Interviewer: The target is the bacterial transcriptional regulatory protein AlgQ: MHTLLIDDQVHSKALPDLITKLLTARQHSLILFQKLAALQQPSAPAAPVPHLLQRFRQTLVDYMALGLFEVFQALEDQPTDSPYRRARDLAQRGYARIARTTQAALAFHDRYDGDLSKVELAELSADLSQLGEQLAERIELEDRIVAAVRKSCDAIAA

The starting nanobody, numbered sequentially along the chain like the target, is: QVQLQESGGGLVQPGGSLRLSCSASGSISSLKPVGWYRQALGKQRELVANIARSGSAYYIDSVKGRFTISRDNAKNMVYLQMNSLKPEDTAVYFCNALKRSGRGSSSIYQYWGQGTQVTVSS

Predicted structure:
Amino acid sequence: MHTLLIDDQVHSKALPDLITKLLTARQHSLILFQKLAALQQPSAPAAPVPHLLQRFRQTLVDYMALGLFEVFQALEDQPTDSPYRRARDLAQRGYARIARTTQAALAFHDRYDGDLSKVELAELSADLSQLGEQLAERIELEDRIVAAVRKSCDAIAA
Amino acid sequence: QVQLQESGGGLVQPGGSLRLSCSASGSISSLKPVGWYRQALGKQRELVANIARSGSAYYIDSVKGRFTISRDNAKNMVYLQMNSLKPEDTAVYFCNALKRSGRGSSSIYQYWGQGTQVTVSS
């Protein structure tokens, strides 16, 4: 009983730090996504697509894991009277989007689990476009959650 | 490392009930989240319900109040109790679990069962 109460309080106090970790991982993934997407344009300079793709695959899954196992888990664990209940409610109402976009990211990762030197650029371009639509939907929800967490943090500090 | 096996599907009349079970070959305490998905003929697989490590449950709107997800740690089982079944609930139901890698990178392991058919005759 005491351990569960302490864990709940730690989750509440740790949520802003988890948000920072999520946004850092997201930025890393989006930078690599943008580099890969730019290489699909006809005027793009030559670049080592296999290396960038491998790094993007790794950072993408890391970003998904931070969201799923740390941020969204901590929100689900918030007690009913938590000062973060608005953010919890946003994550709960949007869970179908969280699940769908996680599945899309995992499918992309798994599709490119092989010899990346043989990747067809037209197929990669199509897959990046489809993944980008999913990432935009996820980021829209994440931004609402982040804003709610920050508003709660401001109210607590005031 | 984890194998998921669904059971409990079958044919039922509208308004009837079924209880789906998902057994895991590994420790269920390391699986988060655990959830049920369904796929109707010609449709995309959709989330139905999941249960977080905390025990908090999520349900899509179309099943709220009719379906209950639960877990039994002693038996290493996850259940989906489905009441007031409708023809629209007809689908193959899949158990799904995600596990964070415990070594090196922050990877995700994903596990799916083989699926169990639920048919609600009109």
């Amino acid at each position: 009983m005491h351990t569960l109460l302490i864990d709940d309080q730690v989750h509440s106090k740790a949520l802003p730090d988890l948000i920072t970790k999520l946004l850092t991982a997201r930025q890393h993934s989006l930078i690599l996504f943008q580099k890969l997407a730019a290489l699909q344009q006809p005027s793009a300079p030559a670049a080592p697509v296999p290396h960038l793709l491998q790094r993007f695959r790794q950072t993408l899954v890391d970003y998904m894991a931070l969201g799923l196992f740390e941020v969204f888990q901590a929100l689900e664990d918030q007690p009913t009277d938590s000062p973060y209940r608005r953010a919890r409610d946003l994550a709960q109402r949007g869970y179908a989007r969280i699940a769908r976009t996680t599945q899309a990211a995992l499918a992309f990762h798994d599709r490119y689990d092989g010899d990346l030197s043989k990747v067809e650029l037209a197929e990669l371009s199509a897959d990046l476009s489809q993944l980008g639509e999913q990432l935009a939907e996820r980021i829209e929800l994440e931004d609402r959650i982040v804003a709610a967490v920050r508003k709660s943090c401001d109210a607590i500090a005031a | 490392q984890v194998q998921l096996q669904e059971s409990g599907g079958g044919l039922v009349q509208p308004g009837g009930s079924l209880r789906l079970s998902c057994s895991a070959s590994g420790s269920i305490s390391s699986l988060k989240p655990v959830g049920w998905y369904r796929q109707a003929l010609g449709k995309q697989r959709e989330l139905v319900a999941n249960i977080a490590r905390s025990g908090s449950a999520y349900y899509i709107d179309s099943v709220k109040g009719r379906f209950t997800i639960s877990r039994d740690n002693a038996k290493n089982m996850v259940y989906l109790q489905m009441n007031s079944l409708k023809p629209e609930d007809t689908a193959v139901y899949f158990c799904n679990a995600l596990k964070r890698s415990g070594r090196g990178s922050s990877s995700i392991y994903q596990y799916w069962g083989q699926g169990t058919q639920v048919t609600v005759s009109s």

Designer: Every structure and binding outcome here is a model's prediction, not a measurement.

Interviewer: The first step is R100H. In the binder's CDR3, R100 lies against target F69 and E70, forming a salt bridge with E70. What happens?

Designer: Predicted binding is weaker, so R100 stays. The variant has no reliable pose, but a shorter, mostly neutral histidine would probably give up the salt bridge.

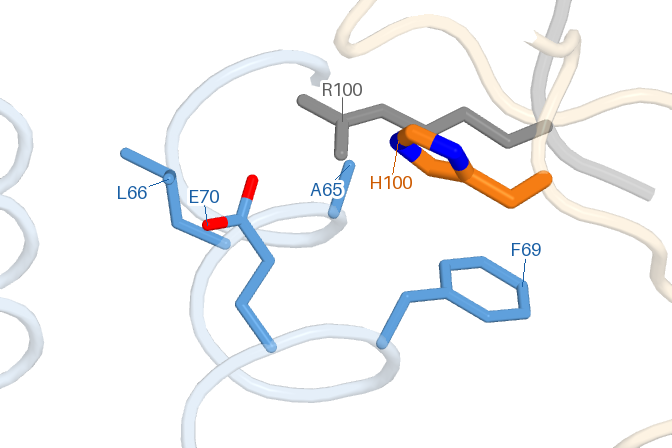
R100H is shown with the old side chain gray, the new one orange, and target A65, L66, F69 and E70 blue. Dashes in these pictures mark polar contacts in a single prediction; a bond that most other predictions lack is treated as absent in the text.

Interviewer: What about Y58H/N96R/S107F? Y58 in CDR2 meets target Q92 and Y95. In CDR3, N96 grazes target Q103, and S107 grazes target V61 and D62.

Designer: That design is far less likely to bind, by the model, and is dropped. With an uncertain pose and simultaneous swaps, no single change can take the blame.

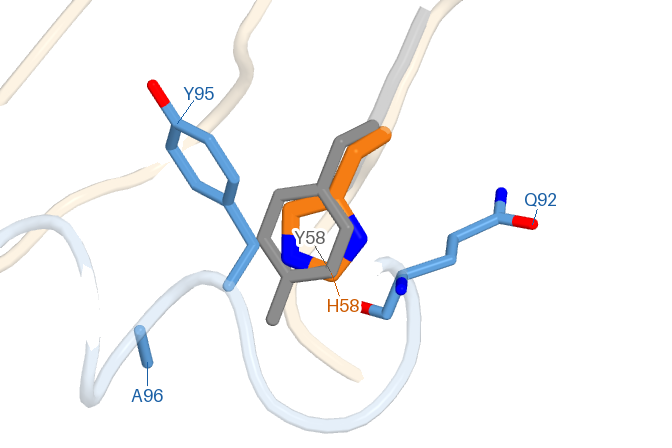
Y58H appears near target Q92, Y95 and A96, with the variant laid onto the earlier design's pose.

Interviewer: And Y58D alone, replacing the ring beside target Q92 and Y95 with an acid?

Designer: Predicted affinity is about the same, and the parent sequence keeps Y58. The aspartate contacts target A96, while binder P33 gains target Y95 and binder S105 makes a backbone hydrogen bond to target H109. These may offset the missing ring.

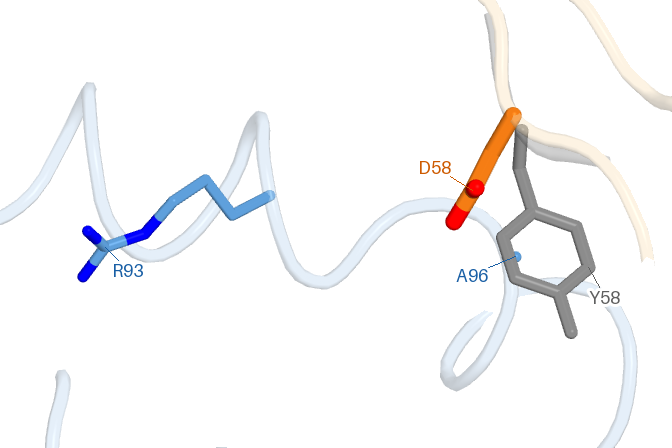
Y58D appears near target R93 and A96, with the old binder laid onto the new pose.

Interviewer: Also in CDR2, A52 only brushes target E76. What does A52Y do?

Designer: Predicted binding is much stronger, and A52Y enters the parent sequence. The tyrosine rests against target E76 and Q92. Binder R53 adds a backbone hydrogen bond to E76, and binder P33 reaches target Y95. The larger side chain probably spans a gap that alanine leaves open.

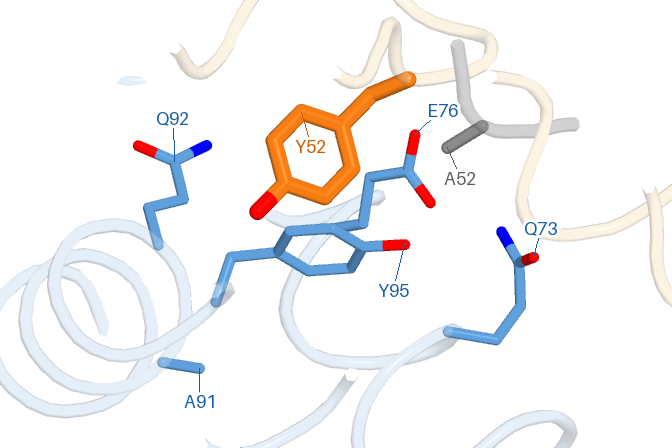
A52Y is shown among target Q73, E76, Q92 and Y95.

Interviewer: Next is K32R/P33F/Y58Q. In CDR1, K32 touches target F69, hydrogen-bonds to Q73 and pairs with the charge of E76, while P33 meets target L68 and Y95. Binder Y58 now lies on target Y95 and A96.

Designer: The modelled interface deteriorates, so none is kept. R32 contacts F69 and bonds to its backbone, but lacks the links to Q73 and E76. F33 keeps proline's partners, and Q58 holds only Y95. The losses may outweigh a new contact between binder Y37 and target Q103, though the swaps cannot be separated.

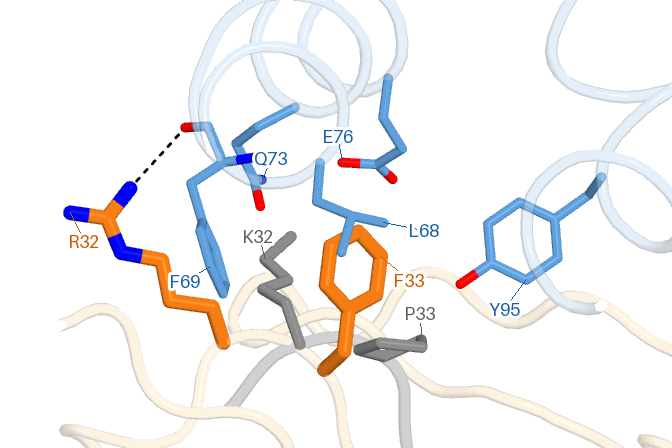
K32R and P33F are shown with target L68, F69, Q73, E76 and Y95.

Interviewer: I28 in CDR1 makes no lasting contact with the target. How does I28L fare?

Designer: Predicted affinity decreases, and I28 stays. Leucine makes no lasting contact either, while binder S54 and S107 gain contacts with target E76 and D62, respectively. The contacts do not explain this result.

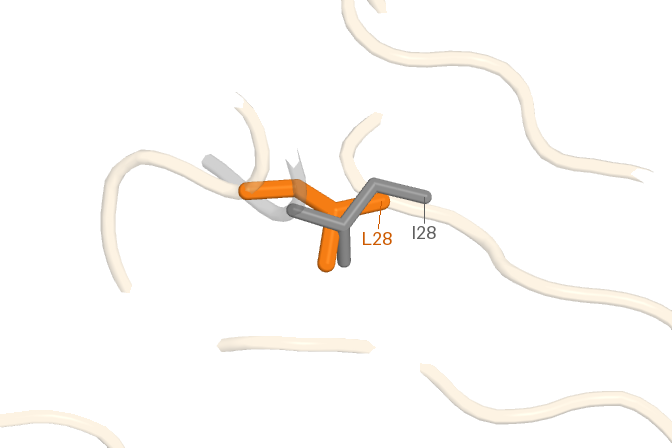
I28L is shown with no target residue close enough to draw.

Interviewer: What of P33W/R53Y/K99Y? P33 sits on target L68 and Y95, R53 has its backbone bond to target E76, and K99 in CDR3 skims target F69.

Designer: By the model, this variant is less likely to bind, and it is set aside. W33 keeps the same partners, Y53 loses E76, and Y99 still only skims F69. The pose shifts, taking binder L47 and N50 off target Y95, although other contacts form. The combined bulk may be what moves the binder.

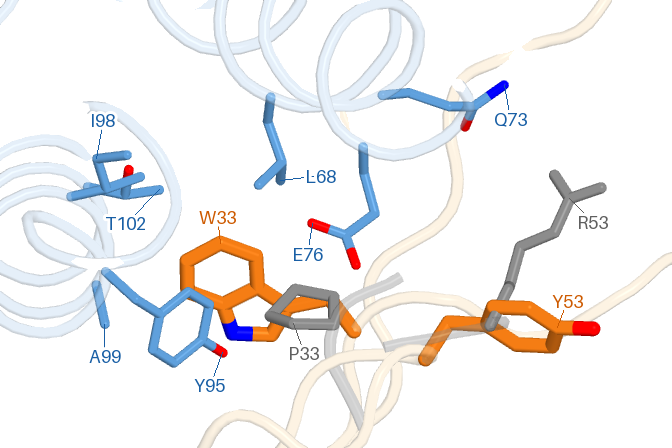
P33W and R53Y are shown with target residues including L68, E76 and Y95.

Interviewer: K32T shortens the lysine that reaches target F69, Q73 and E76. What follows?

Designer: Predicted binding is essentially unchanged, so the parent sequence stands. Threonine keeps only F69. Binder Y52 leaves E76 and hydrogen-bonds to target Y95, among other rearrangements. The lysine's polar links appear dispensable here.

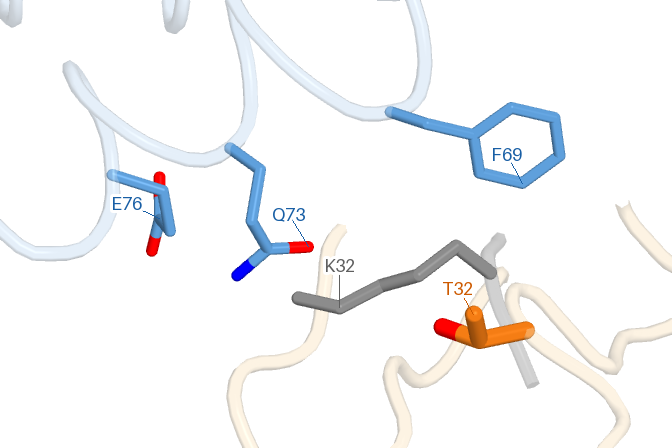
K32T is shown beside target F69, Q73 and E76.

Interviewer: I108 in CDR3 nestles among target V61, M64, A65, F69 and L106. What comes of I108V?

Designer: The modelled interface deteriorates, and isoleucine is retained. Valine, a carbon smaller, no longer reaches M64, and binder P33 and R53 lose their links to target Y95 and E76. This hydrophobic patch seems to need the fuller side chain.

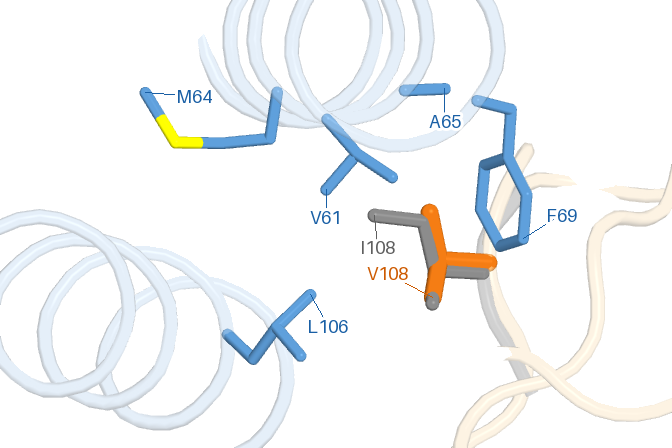
I108V is shown among target V61, M64, A65, F69 and L106.

Interviewer: Nearby, binder Q110 hydrogen-bonds to target Q103 and leans on L106. And Q110E?

Designer: Predicted affinity decreases sharply, so the swap is discarded. Glutamate keeps both contacts, and the loss of binder R53's bond to target E76 hardly explains so large a drop. The new charge may be costly beside hydrophobic L106, or be repelled by the target's own D110.

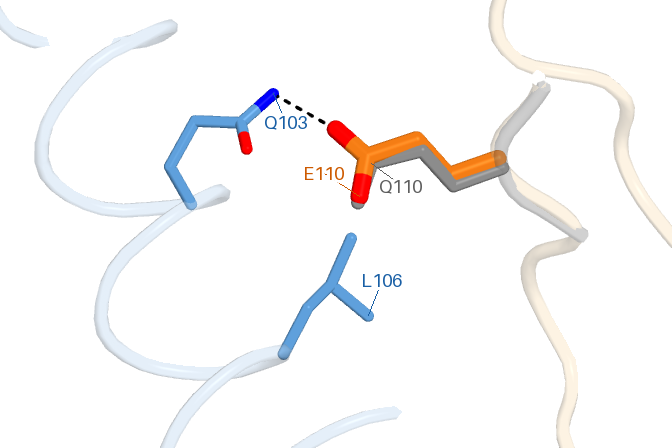
Q110E is shown with target Q103 and L106.

Interviewer: In CDR2, N50 lies against target Y95 and hydrogen-bonds to it. How does N50D turn out?

Designer: It gives weaker predicted binding, and N50 remains. Aspartate preserves those interactions, but binder P33, L47 and R53 lose contacts with target Y95, A96 and E76, respectively. Partly burying a charge against an aromatic ring may cost more than burying a neutral amide.

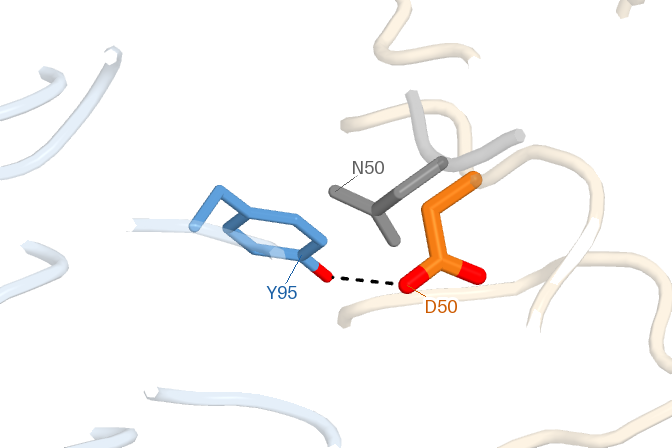
N50D is shown beside target Y95.

Interviewer: Back at binder Q110, with its bond to target Q103 and contact with L106, what does Q110N do?

Designer: The modelled interface improves, and Q110N joins A52Y in the parent sequence. Asparagine makes the same contacts, so they do not account for the gain. Perhaps the shorter amide holds the bond with less flexibility to lose, while avoiding glutamate's charge.

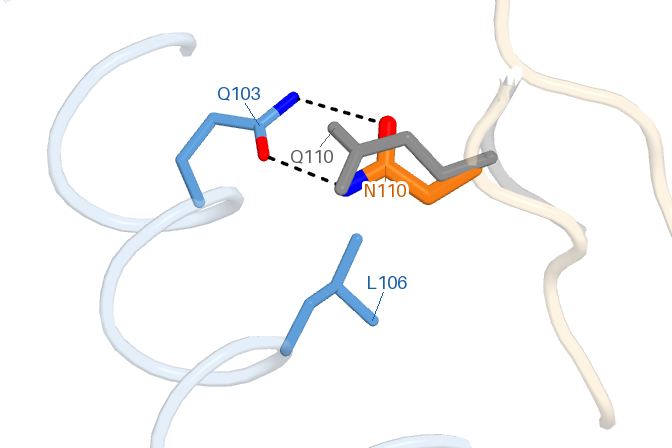
Q110N is shown with target Q103 and L106.

Interviewer: The next step is K32T/Y52R/R100H. In this parent sequence, K32 only grazes target F69 and Q73, and Y52 rests on target E76 and Y95. R100 still has target F69 and the salt bridge with E70.

Designer: This design is more likely to bind, by the model, and all three swaps are carried forward. R52 forms a salt bridge with E76 while lying against Y95. T32 meets F69, and H100 covers target A65 and F69. Binder S56 gains a hydrogen bond to E76, while binder P33 loses its contacts and L98 trades target L68 for F69.

Arginine plausibly suits a site with an acid beside a ring, but Y52R is never seen alone. Since R100H by itself is unfavorable in an earlier parent sequence and K32T is neutral, the credit belongs to the combination.

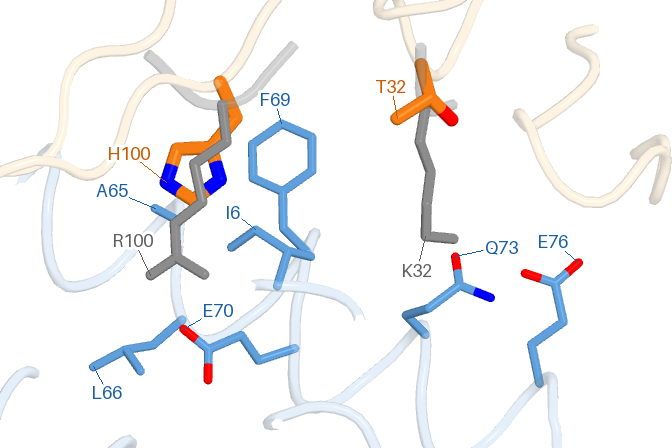
R100H and K32T are shown with target residues including A65, F69, E70, Q73 and E76.

Interviewer: G102 in CDR3 has no consistent partner on the target. What about G102S?

Designer: Predicted affinity holds about level, and glycine stays. Serine finds no partner either. Binder S107 gains a hydrogen bond to target D62 while other CDR3 contacts lapse, so the changes may cancel out.

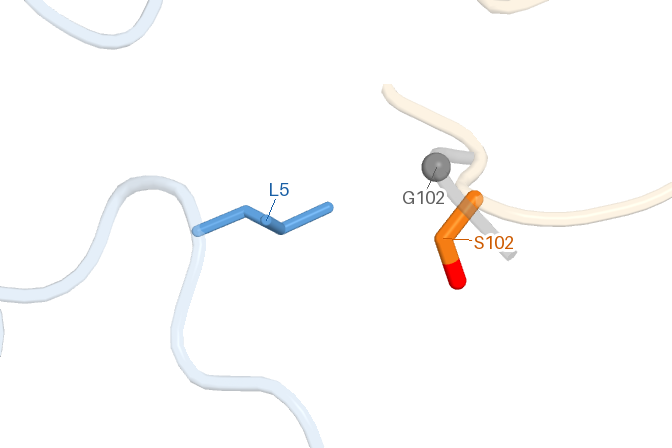
G102S is shown near target L5.

Interviewer: N110S changes the binder asparagine that bonds to target Q103 and touches L106. What is the result?

Designer: Predicted binding is weaker, so N110 is kept. Serine scarcely reaches either residue, and some other CDR3 contacts fall away. It is probably too short, which suggests that this position favors a neutral side chain of intermediate length.

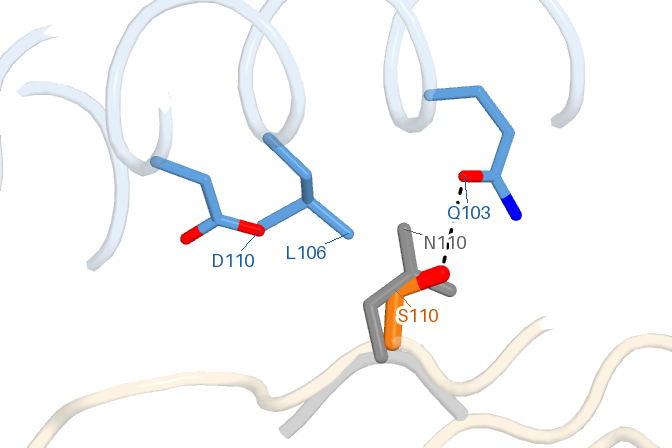
Binder swap N110S is shown with target Q103, L106 and D110.

Interviewer: And T32Y, where the binder's threonine rests against target F69?

Designer: The modelled interface is about as good as before, and T32 stays. Tyrosine also contacts F69, and binder R52 adds packing against target E76. The larger ring apparently offers little that threonine does not.

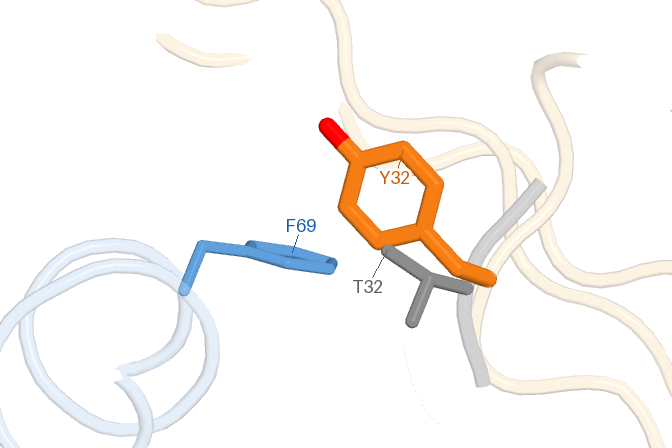
T32Y is shown beside target F69.

Interviewer: Which design comes out best overall?

Designer: The one carrying K32T/A52R/R100H/Q110N. Its predicted binding is much stronger than the starting nanobody's, and its interface is modelled with confidence. Its sequence is: QVQLQESGGGLVQPGGSLRLSCSASGSISSLTPVGWYRQALGKQRELVANIRRSGSAYYIDSVKGRFTISRDNAKNMVYLQMNSLKPEDTAVYFCNALKHSGRGSSSIYNYWGQGTQVTVSS

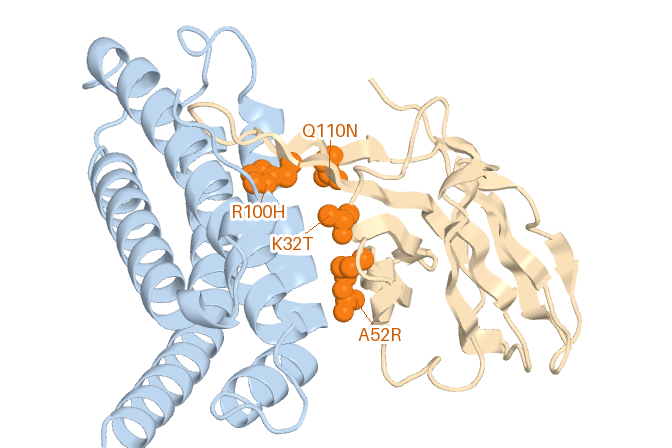
The whole final complex is shown with the target pale blue, the binder pale orange and the side chains that differ from the start as orange spheres.

Interviewer: So what does this target want from a binder?

Designer: The predictions favor hydrophobic packing on its helices, bordered by well-matched polar groups. In CDR3, isoleucine is preferred to valine at 108, against target V61, M64, A65, F69 and L106. Binder L98, H100 and T32 also surround F69. At binder 110, asparagine does best of the residues tried, bonding to target Q103, which binder N96 and framework Y37 and W112 also contact.

CDR2 covers target E76 and Y95. There the predictions favor neutral N50 and a long side chain at 52, either tyrosine or, alongside T32 and H100, arginine. Binder S56 adds a bond to E76, while L47 and Y58 lie against Y95. Binder positions 32, 58 and 102 tolerate the single swaps tried.

The predictions argue against acids at binder 50 and 110, serine at 110, a smaller side chain at 108, leucine at 28, and large aromatics at 33, 53 and 99 together. Histidine at 100 is favored only in combination, so a swap there is best judged together with the rest of the interface.